# A nanobody against a pentatricopeptide repeat protein

The nanobody covers a mostly helical surface on a pentatricopeptide repeat-containing protein from flowering plants (Mesangiospermae). Here a short loop runs into a helix with exposed hydrophobic side chains, and a neighbouring helix mixes nonpolar residues with charged ones.

Target sequence: MSKEGLIAAKELKRLQTKLVRLDRFISSHVSRLLKSDLVSVLAEFQRQDQVFLCMKLYEVVRREIWYRPDMFFYRDMLMMLARNKKVDETKKVWQDLKKEGVLFDQHTFGDLVRVFLDNELPFEAIRLYEEMRDSPDPPLSLPFRVILKGLVPYPELREKVKEDFLELFPGMVVYDPPEDLCDETDEEDEARTDSDLD

Starting nanobody: EVQLVESGGGLVQPGRSLTLSCAASGFTVSSYMMGWYRQAPGKQRELVAAIREDIADYADSVKGRFTISRDNAKNSIYLQMNSLRPEDTALYYCARLGLLMTNEEEVYWGQGTQVTVSS

This is the structural model for those sequences.
């Protein structure tokens, strides 16, 4: 991050309780930063869970006439919003990426659905799962396994996704909550990191 | 559809208090920056107060006298106006602000409620 990006980041944090001065600073200074600096400051605020500042910079970056953000830009916003349980902001970002024609791959869908589940947002997760199912990107088994592990607290939803998985990947095994594998792999269950290697 | 409905305006004597209310529908007020603006005759519309989550900000002319607040259960914002002065006379608007306040085309306005401070 350049010296100008670092100065802007410090000033944005200082001004976040001065709503009028904050937006004037964004219009007069932040909008003139190099795109690489804008993206770097946004990424730092995402890491810090600075949702308000992230949403402001997200809008600045998206309005650049020569820049089309890729799926990773939108993915990183959605991951941060899910961690902070920001449902309405998630809807806005989703609407924006749909207007731009951004397509996620199946691995990204799996990770996104999982982060919403892990943050107790199953309604948003299932809506995103439906988008994954309607995607032109061909389904992969690993994203489904990631989602199914996140659905353990939601057994009715888990059964629905399990049915889809078994239809798409006949002969594959779904790992159910603890009882299915314990008899033959008790020692392995304790010694393995969740190898979710699937 | 986004709708903002103001109420609570009226004629009051200087030094008195008034509470403005704004009921919102079509969106959740807690997810947006919300504000009160006012427009006096012959003047430009100006921001009076803005609120985001638990952070409020005020125009210098009203600091210490006005308080913006939000009630998420009623999906409403309020403006408590104390120690009213004749120069506070204006049409007061509730607003849902865009992500950047400087982009007025992204603002949703209510119809306004008149406040008149006169002896």
């Amino acid at each position: 991050m350049s010296k100008e990006g670092l100065i802007a980041a410090k000033e944005l944090k200082r001004l976040q309780t001065k709503l009028v001065r904050l937006d004037r600073f964004i219009s007069s200074h932040v909008s003139r930063l190099l795109k690489s600096d804008l993206v770097s400051v946004l990424a730092e605020f995402q890491r810090q869970d600075q949702v308000f500042l992230c949403m402001k910079l997200y809008e600045v970056v998206r309005r650049e006439i020569w820049y089309r953000p890729d799926m990773f830009f939108y993915r990183d916003m959605l991951m941060m919003l899910a961690r902070n349980k920001k449902v309405d902001e998630t809807k806005k970002v989703w609407q924006d990426l749909k207007k731009e024609g951004v397509l996620f791959d199946q691995h990204t869908f799996g990770d996104l659905v999982r982060v919403f589940l892990d943050n107790e947002l199953p309604f948003e997760a299932i809506r995103l799962y439906e988008e994954m199912r309607d995607s032109p990107d061909p389904p992969l088994s690993l994203p489904f396994r990631v989602i199914l592990k996140g659905l353990v607290p939601y057994p009715e939803l888990r059964e629905k996704v399990k049915e889809d998985f078994l239809e798409l990947f006949p002969g594959m095994v779904v790992y159910d909550p603890p009882e299915d594998l314990c008899d033959e792999t008790d020692e392995e269950d304790e010694a393995r990191t969740d190898s979710d290697l699937d | 559809e986004v709708q903002l409905v103001e109420s609570g305006g009226g004629l009051v004597q200087p030094g008195r208090s008034l509470t403005l209310s704004c009921a919102a529908s079509g969106f959740t007020v807690s997810s947006y920056m919300m504000g009160w603006y006012r427009q006096a005759p012959g003047k430009q519309r100006e921001l009076v107060a803005a609120i985001r989550e638990d952070i409020a900000d005020y125009a210098d002319s009203v600091k210490g006298r006005f308080t913006i607040s939000r009630d998420n259960a009623k999906n409403s914002i309020y403006l408590q106006m104390n120690s009213l002065r004749p120069e506070d006379t204006a049409l007061y608007y509730c607003a849902r602000l865009g992500l950047l306040m400087t982009n007025e085309e992204e603002v949703y306005w209510g119809q306004g409620t008149q406040v008149t401070v006169s002896s």

All structures and binding effects described here are computed, not measured. Residues are numbered sequentially along each chain, not by an antibody scheme. Each variant is made from the best design so far, called the parent, and compared with it. Replacements are always in the binder.

## The CDR2 and CDR3 contacts

Q: In CDR3, L100 rests on target I26, while M101 touches target L19, V20 and D23 and hydrogen-bonds to D23 through its backbone. What does L100→I + M101→N do?

A: Predicted affinity falls, and the parent stays. The variant cannot be placed reliably on the target. Asparagine may be too short and polar for this patch, but either replacement could be responsible.

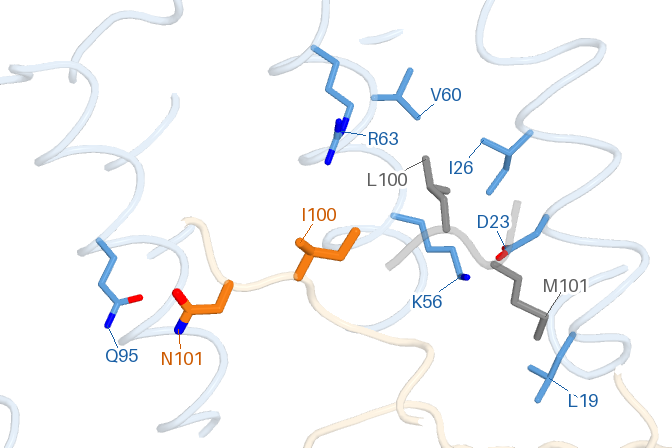
L100→I + M101→N laid onto the parent's pose, with old side chains gray, new ones orange, and target residues including L19, D23 and I26 blue. Throughout, dashed lines are the polar contacts of just the one model drawn; a bond that most other predictions lack is treated as absent in the text.

Q: In CDR2, A50 only grazes target L19, and A56 target T17. How does A50→W + A56→T fare?

A: It is predicted to bind much more weakly and is dropped. No dependable binding arrangement emerges. One possibility is that tryptophan needs far more room than the alanine site offers.

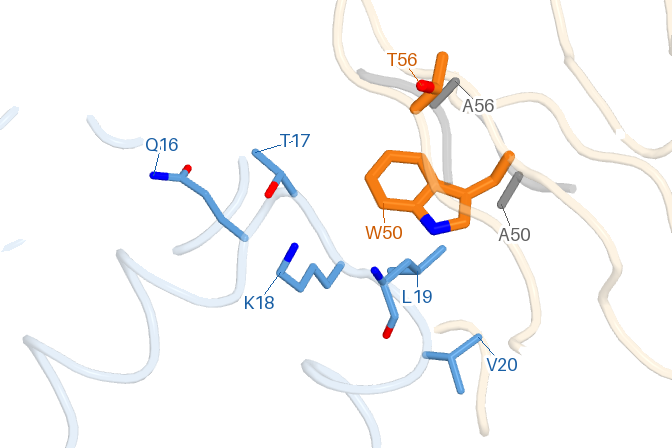
A50→W + A56→T beside target T17, K18, L19 and V20.

Q: M101 lies against target L19, V20 and D23, and E106, also in CDR3, forms a salt bridge with target R63 close to the like-charged E59. What follows from M101→N + E106→Q?

A: The pair is predicted to be damaging, so the parent stands. Its contacts are uncertain. Neutral glutamine would ease the repulsion but give up the salt bridge, and asparagine would offer less hydrophobic surface.

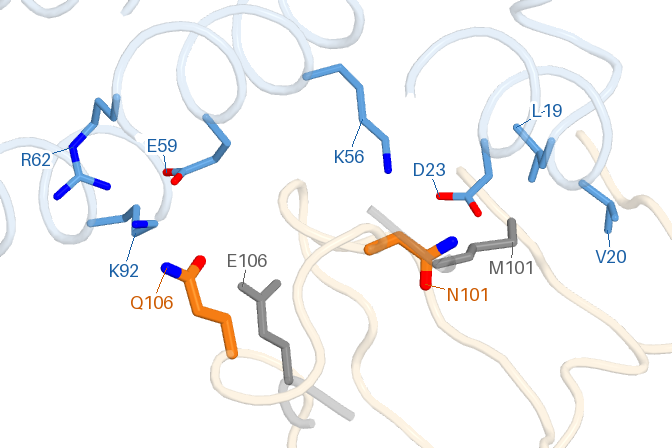
M101→N + E106→Q with target L19, V20, D23 and E59.

Q: R52 in CDR2 leans on target F52, and L100 on target I26. What happens with R52→G + L100→R?

A: Predicted affinity falls sharply, and neither replacement is kept. The modelled complex is unreliable. Glycine removes a packing side chain and arginine puts charge at a nonpolar contact, so both are plausible causes.

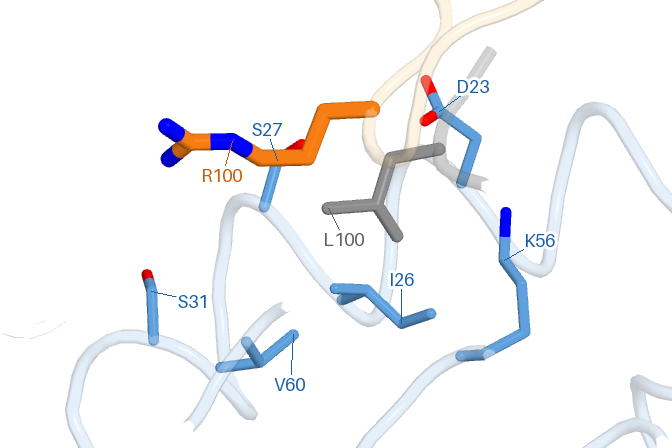
L100→R among target D23, I26, K56 and V60.

Q: T28 in CDR1 brushes target D88, while R52 meets target F52. What is the effect of T28→N + R52→L?

A: Much weaker binding is predicted, leaving the parent in place. The variant has no clear position on the target. Leucine may lack arginine's reach toward the aromatic ring, though its effect cannot be separated from that of N28.

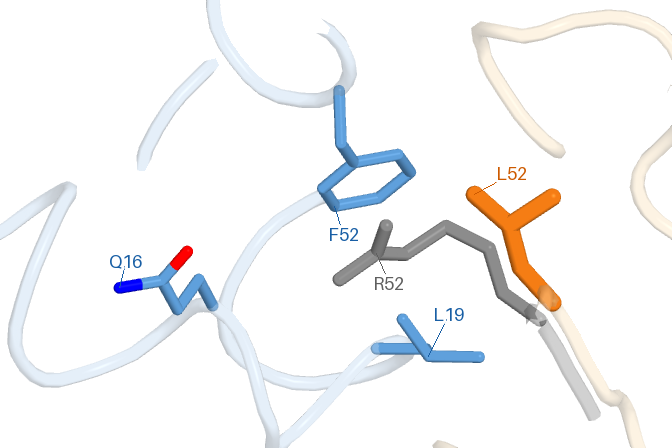
R52→L near target Q16, L19 and F52.

Q: What does M101→A do alone, given methionine's contacts with target L19, V20 and D23?

A: This variant is predicted to bind more weakly and is set aside. Its placement is too doubtful to assign contacts. Alanine retains the backbone that bonds to D23, so the loss suggests that the long nonpolar side chain matters, consistent with both asparagine variants.

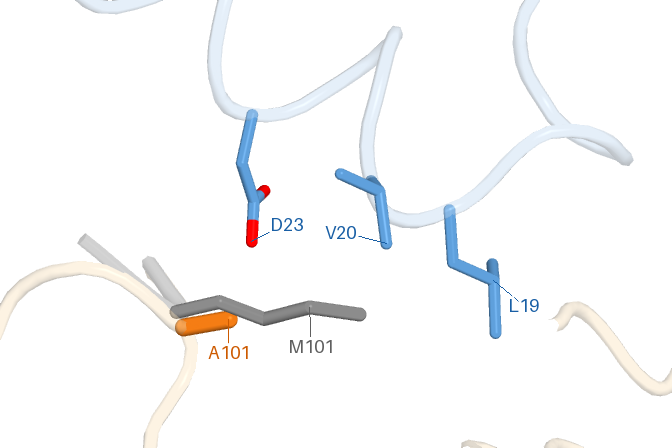
M101→A with target L19, V20 and D23.

## CDR1 and CDR2

Q: S31 in CDR1 touches and hydrogen-bonds to target D88, and A50 sits at the edge of target L19. How does S31→T + A50→H compare?

A: Predicted affinity falls, and the parent is retained. No trustworthy structure shows why. Histidine, like tryptophan, may crowd position 50, or threonine's extra methyl group may disturb the hydrogen bond.

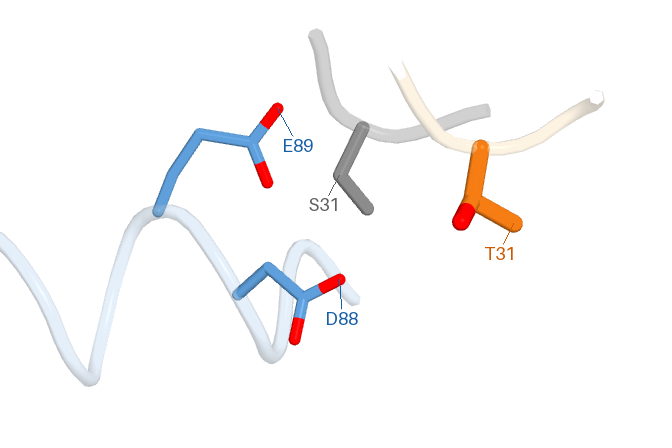
S31→T beside target D88 and E89.

Q: Within CDR1, T28 makes glancing contact with target D88, and M33 rests against target L19. What comes of T28→R + M33→Y?

A: The combination is predicted to be damaging and is not carried forward. How it would sit is unresolved. Arginine could in principle suit the acidic D88, but a rigid tyrosine may fit poorly where methionine can bend.

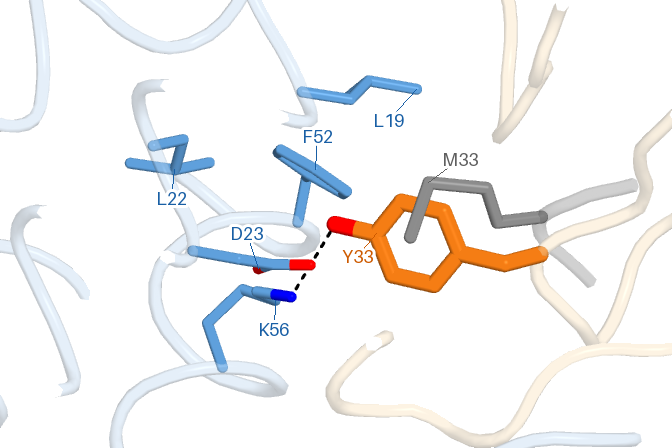
M33→Y with target L19, L22, D23 and F52.

Q: D57 in CDR2 touches target K18 and L19 and hydrogen-bonds to the backbone of target L19 and V20. What about D57→F?

A: Predicted affinity falls steeply, so aspartate stays. The variant finds no convincing fit. A carboxylate suits the exposed backbone NH groups at the start of a helix, and phenylalanine's inability to accept those bonds probably explains the loss.

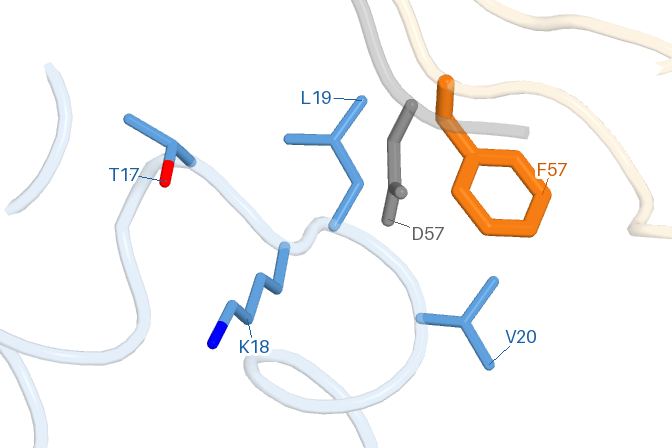
D57→F beside target T17, K18, L19 and V20.

## CDR3 along the charged helix

Q: E106 pairs with target R63 but lies near target E59, while V107 has no lasting target contact. What does E106→D + V107→N do?

A: This variant is predicted to bind more tightly and becomes the parent. D106 keeps both the salt bridge and the like-charged neighbour, N107 makes no steady contact, and binder L100 gains packing against target V60. The loop may settle a little differently, but neither replacement can be credited alone.

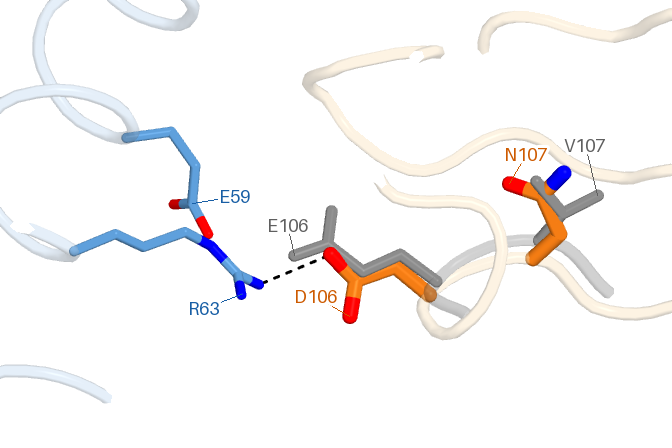
E106→D + V107→N with target E59 and R63.

Q: L99 nestles against target M55, E59 and K92, with a backbone hydrogen bond to target K56. How does L99→I fare?

A: Predicted affinity rises, and I99 joins the parent. It keeps those contacts and adds packing against K56. Binder L100 trades target V60 for K56, T102 now touches target D23, and D106 is no longer close to target E59. Branching nearer the backbone probably fits this site better and adjusts the surrounding loop.

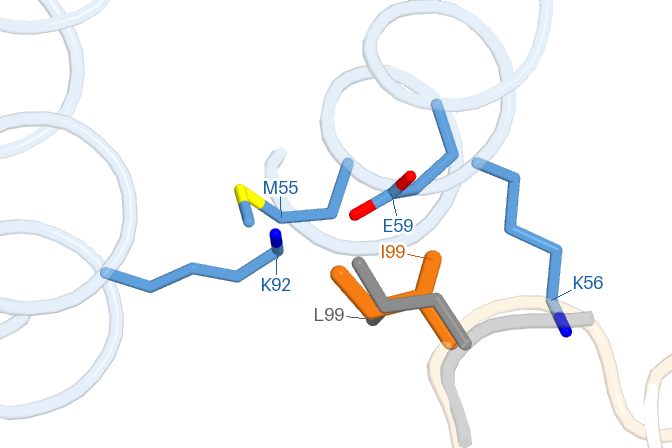
L99→I among target M55, K56, E59 and K92.

Q: I99 now touches target M55, K56, E59 and K92, and T102 touches target D23. What happens with I99→P + T102→W?

A: Weaker binding is predicted, and the parent stays. P99 keeps the backbone bond to K56 but packs only against E59, while W102 spans target D23, I26 and S27. Binder L100 exchanges target I26 for V60, and M101 loses target V20. Lost packing at position 99 may outweigh anything tryptophan adds.

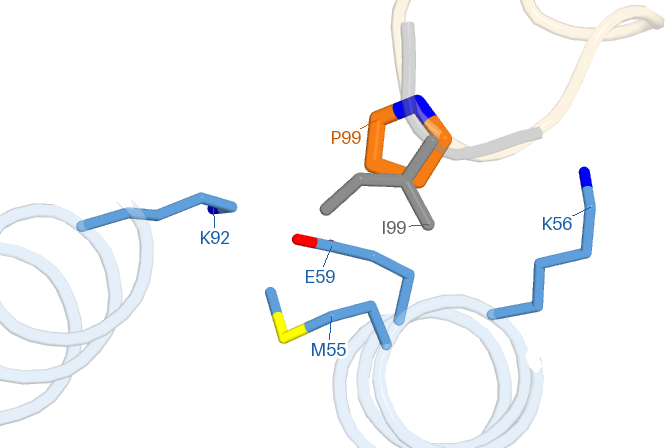
I99→P with target M55, K56, E59 and K92.

Q: What does I99→T do at that same site, between target M55, K56, E59 and K92?

A: It is predicted to be damaging, so isoleucine remains. Threonine holds the backbone bond and the other packing partners but no longer reaches K92. Since it also branches near the backbone, size and nonpolar character appear to matter as well as branching.

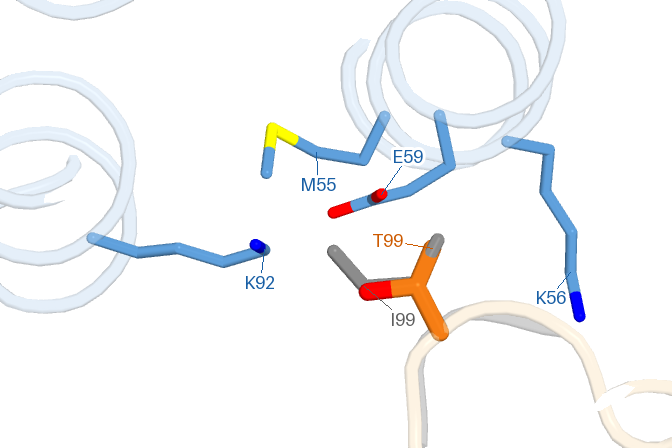
I99→T beside target M55, K56, E59 and K92.

## CDR2 and the middle of CDR3

Q: Y58 in CDR2 has no persistent target contact, and T102 lies against target D23. What is the effect of Y58→E + T102→Y?

A: The pair is predicted to be advantageous and gives the new parent. Y102 covers target D23, I26 and S27 and hydrogen-bonds to D23 through its backbone, while E58 only skims target V20. Elsewhere, binder L47 meets target V20, A50 meets target L19, and D60 forms a salt bridge with target R21. Binder Y32, L100 and M101 lose their packing against target D88, I26 and V20, respectively. The ring's broad contact is a plausible contributor, but the rearrangement could stem from either replacement.

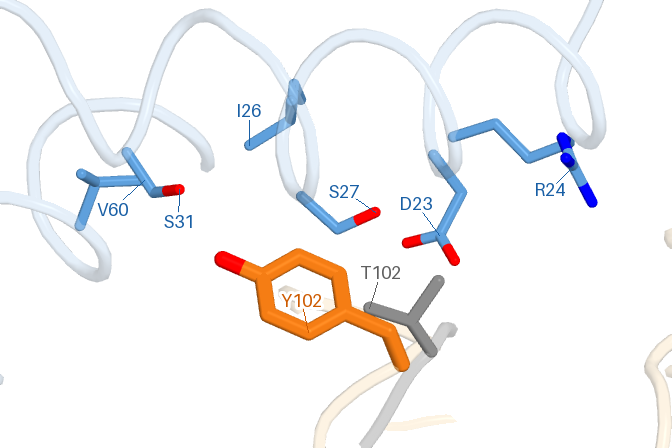
T102→Y with target D23, I26 and S27.

Q: L100 now lies against target K56, E59 and V60. How does L100→I do by itself?

A: Predicted affinity falls sharply, and leucine is kept. Isoleucine touches the same residues, so the contacts do not explain the loss. The very exchange favored at position 99 is disfavored next door.

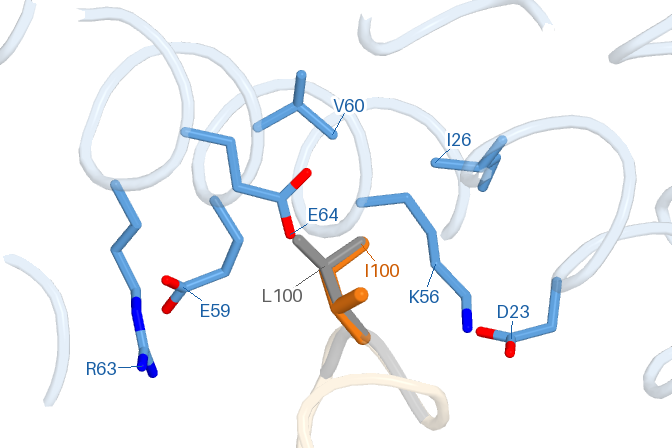
L100→I among target K56, E59 and V60.

Q: D57 now packs against target K18, L19 and V20, still bonding to the backbone of L19 and V20. What follows from D57→L?

A: The variant is predicted to bind far more weakly and is discarded. Leucine touches only V20, without the hydrogen bonds. Binder L47, A50 and D60 lose their contacts with target V20, L19 and R21, although binder S31 engages target D88 and L100 regains target I26. As with phenylalanine, losing the backbone-binding carboxylate is the likely cause.

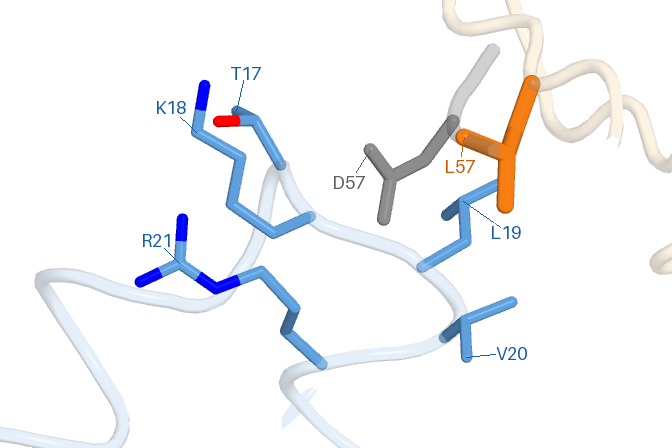
D57→L with target K18, L19, V20 and R21.

Q: R52 rests on target F52, and A59 in CDR2 scarcely reaches target V20. What comes of R52→M + A59→L?

A: The pair is predicted to be strongly damaging, and the parent stands. M52 touches target L19 and F52, and L59 packs against V20, so lost contacts are not the explanation. Every variant lacking R52 fares much worse, which suggests that arginine matters, although each carries a second replacement.

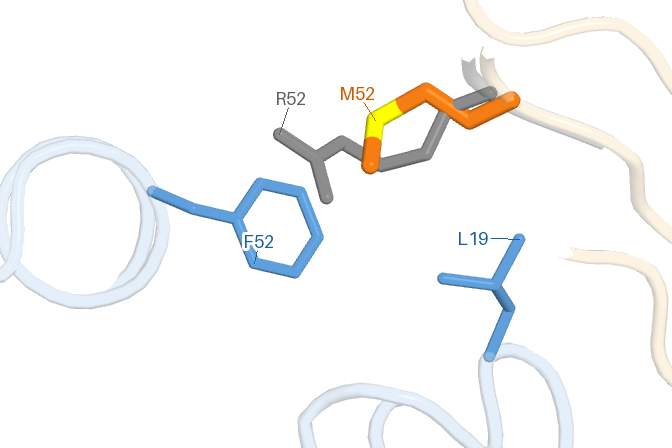
R52→M beside target L19 and F52.

Q: With A59 just short of packing on target V20, and L100 against target K56, E59 and V60, what does A59→Y + L100→Q do?

A: Predicted affinity falls, and neither replacement is kept. Y59 rests on V20, while Q100 touches K56 and E59 and hydrogen-bonds to the K56 backbone but loses V60. Binder Y32 regains target D88, whereas L47, A50 and D60 let go of target V20, L19 and R21. Tyrosine may displace that edge of the binder, or glutamine may be a poor substitute for leucine.

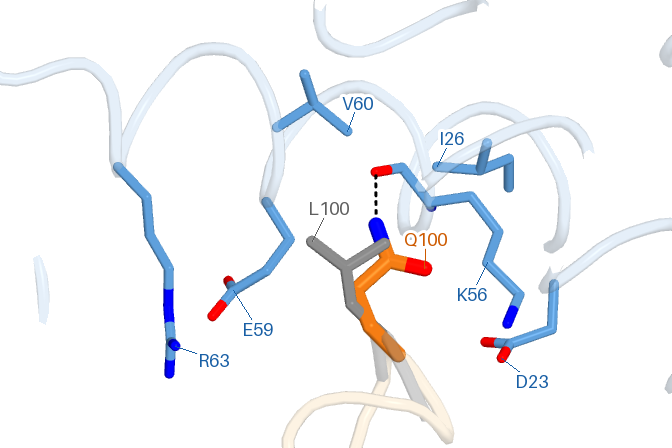
L100→Q with target K56, E59 and V60.

## The whole interface

The best design carries Y58→E + L99→I + T102→Y + E106→D + V107→N. It is predicted to bind much more tightly than the starting nanobody, and its interface is modelled with confidence.

Final nanobody: EVQLVESGGGLVQPGRSLTLSCAASGFTVSSYMMGWYRQAPGKQRELVAAIREDIADEADSVKGRFTISRDNAKNSIYLQMNSLRPEDTALYYCARLGILMYNEEDNYWGQGTQVTVSS

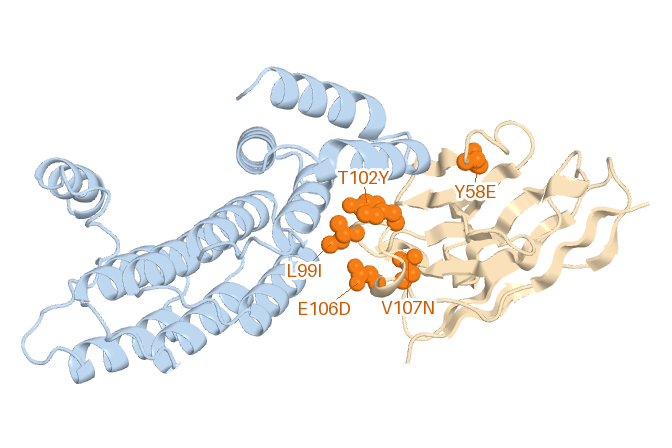
The final complex, with the target pale blue, the binder pale orange, and side chains that differ from the start as orange spheres.

Where the target's loop enters its helix, the predictions favor aspartate at binder position 57, bonding to the backbone of target L19 and V20. Around it, binder L47, A50 and I55 supply nonpolar packing, and D60 pairs with target R21, although binder K63 places a like charge nearby. Binder R52 against target F52 also appears worth keeping.

In CDR3, they favor isoleucine at 99 against target M55, K56, E59 and K92, leucine at 100 against target K56, E59 and V60, and a long nonpolar methionine at 101 against target L19 and D23. Tyrosine at 102 covers target D23, I26 and S27, and acidic residues at 105 and 106 pair with target R63. Support for Y102 and D106 comes only from paired replacements.

The predictions argue against hydrophobic replacements at 57, threonine at 99, isoleucine at 100 and alanine at 101. Less directly, they disfavor proline at 99, bulky residues at 50 or 59, polar residues at 100 and the loss of arginine at 52. On this surface they favor a close match of shape and hydrogen bonding, and added contact alone is not enough.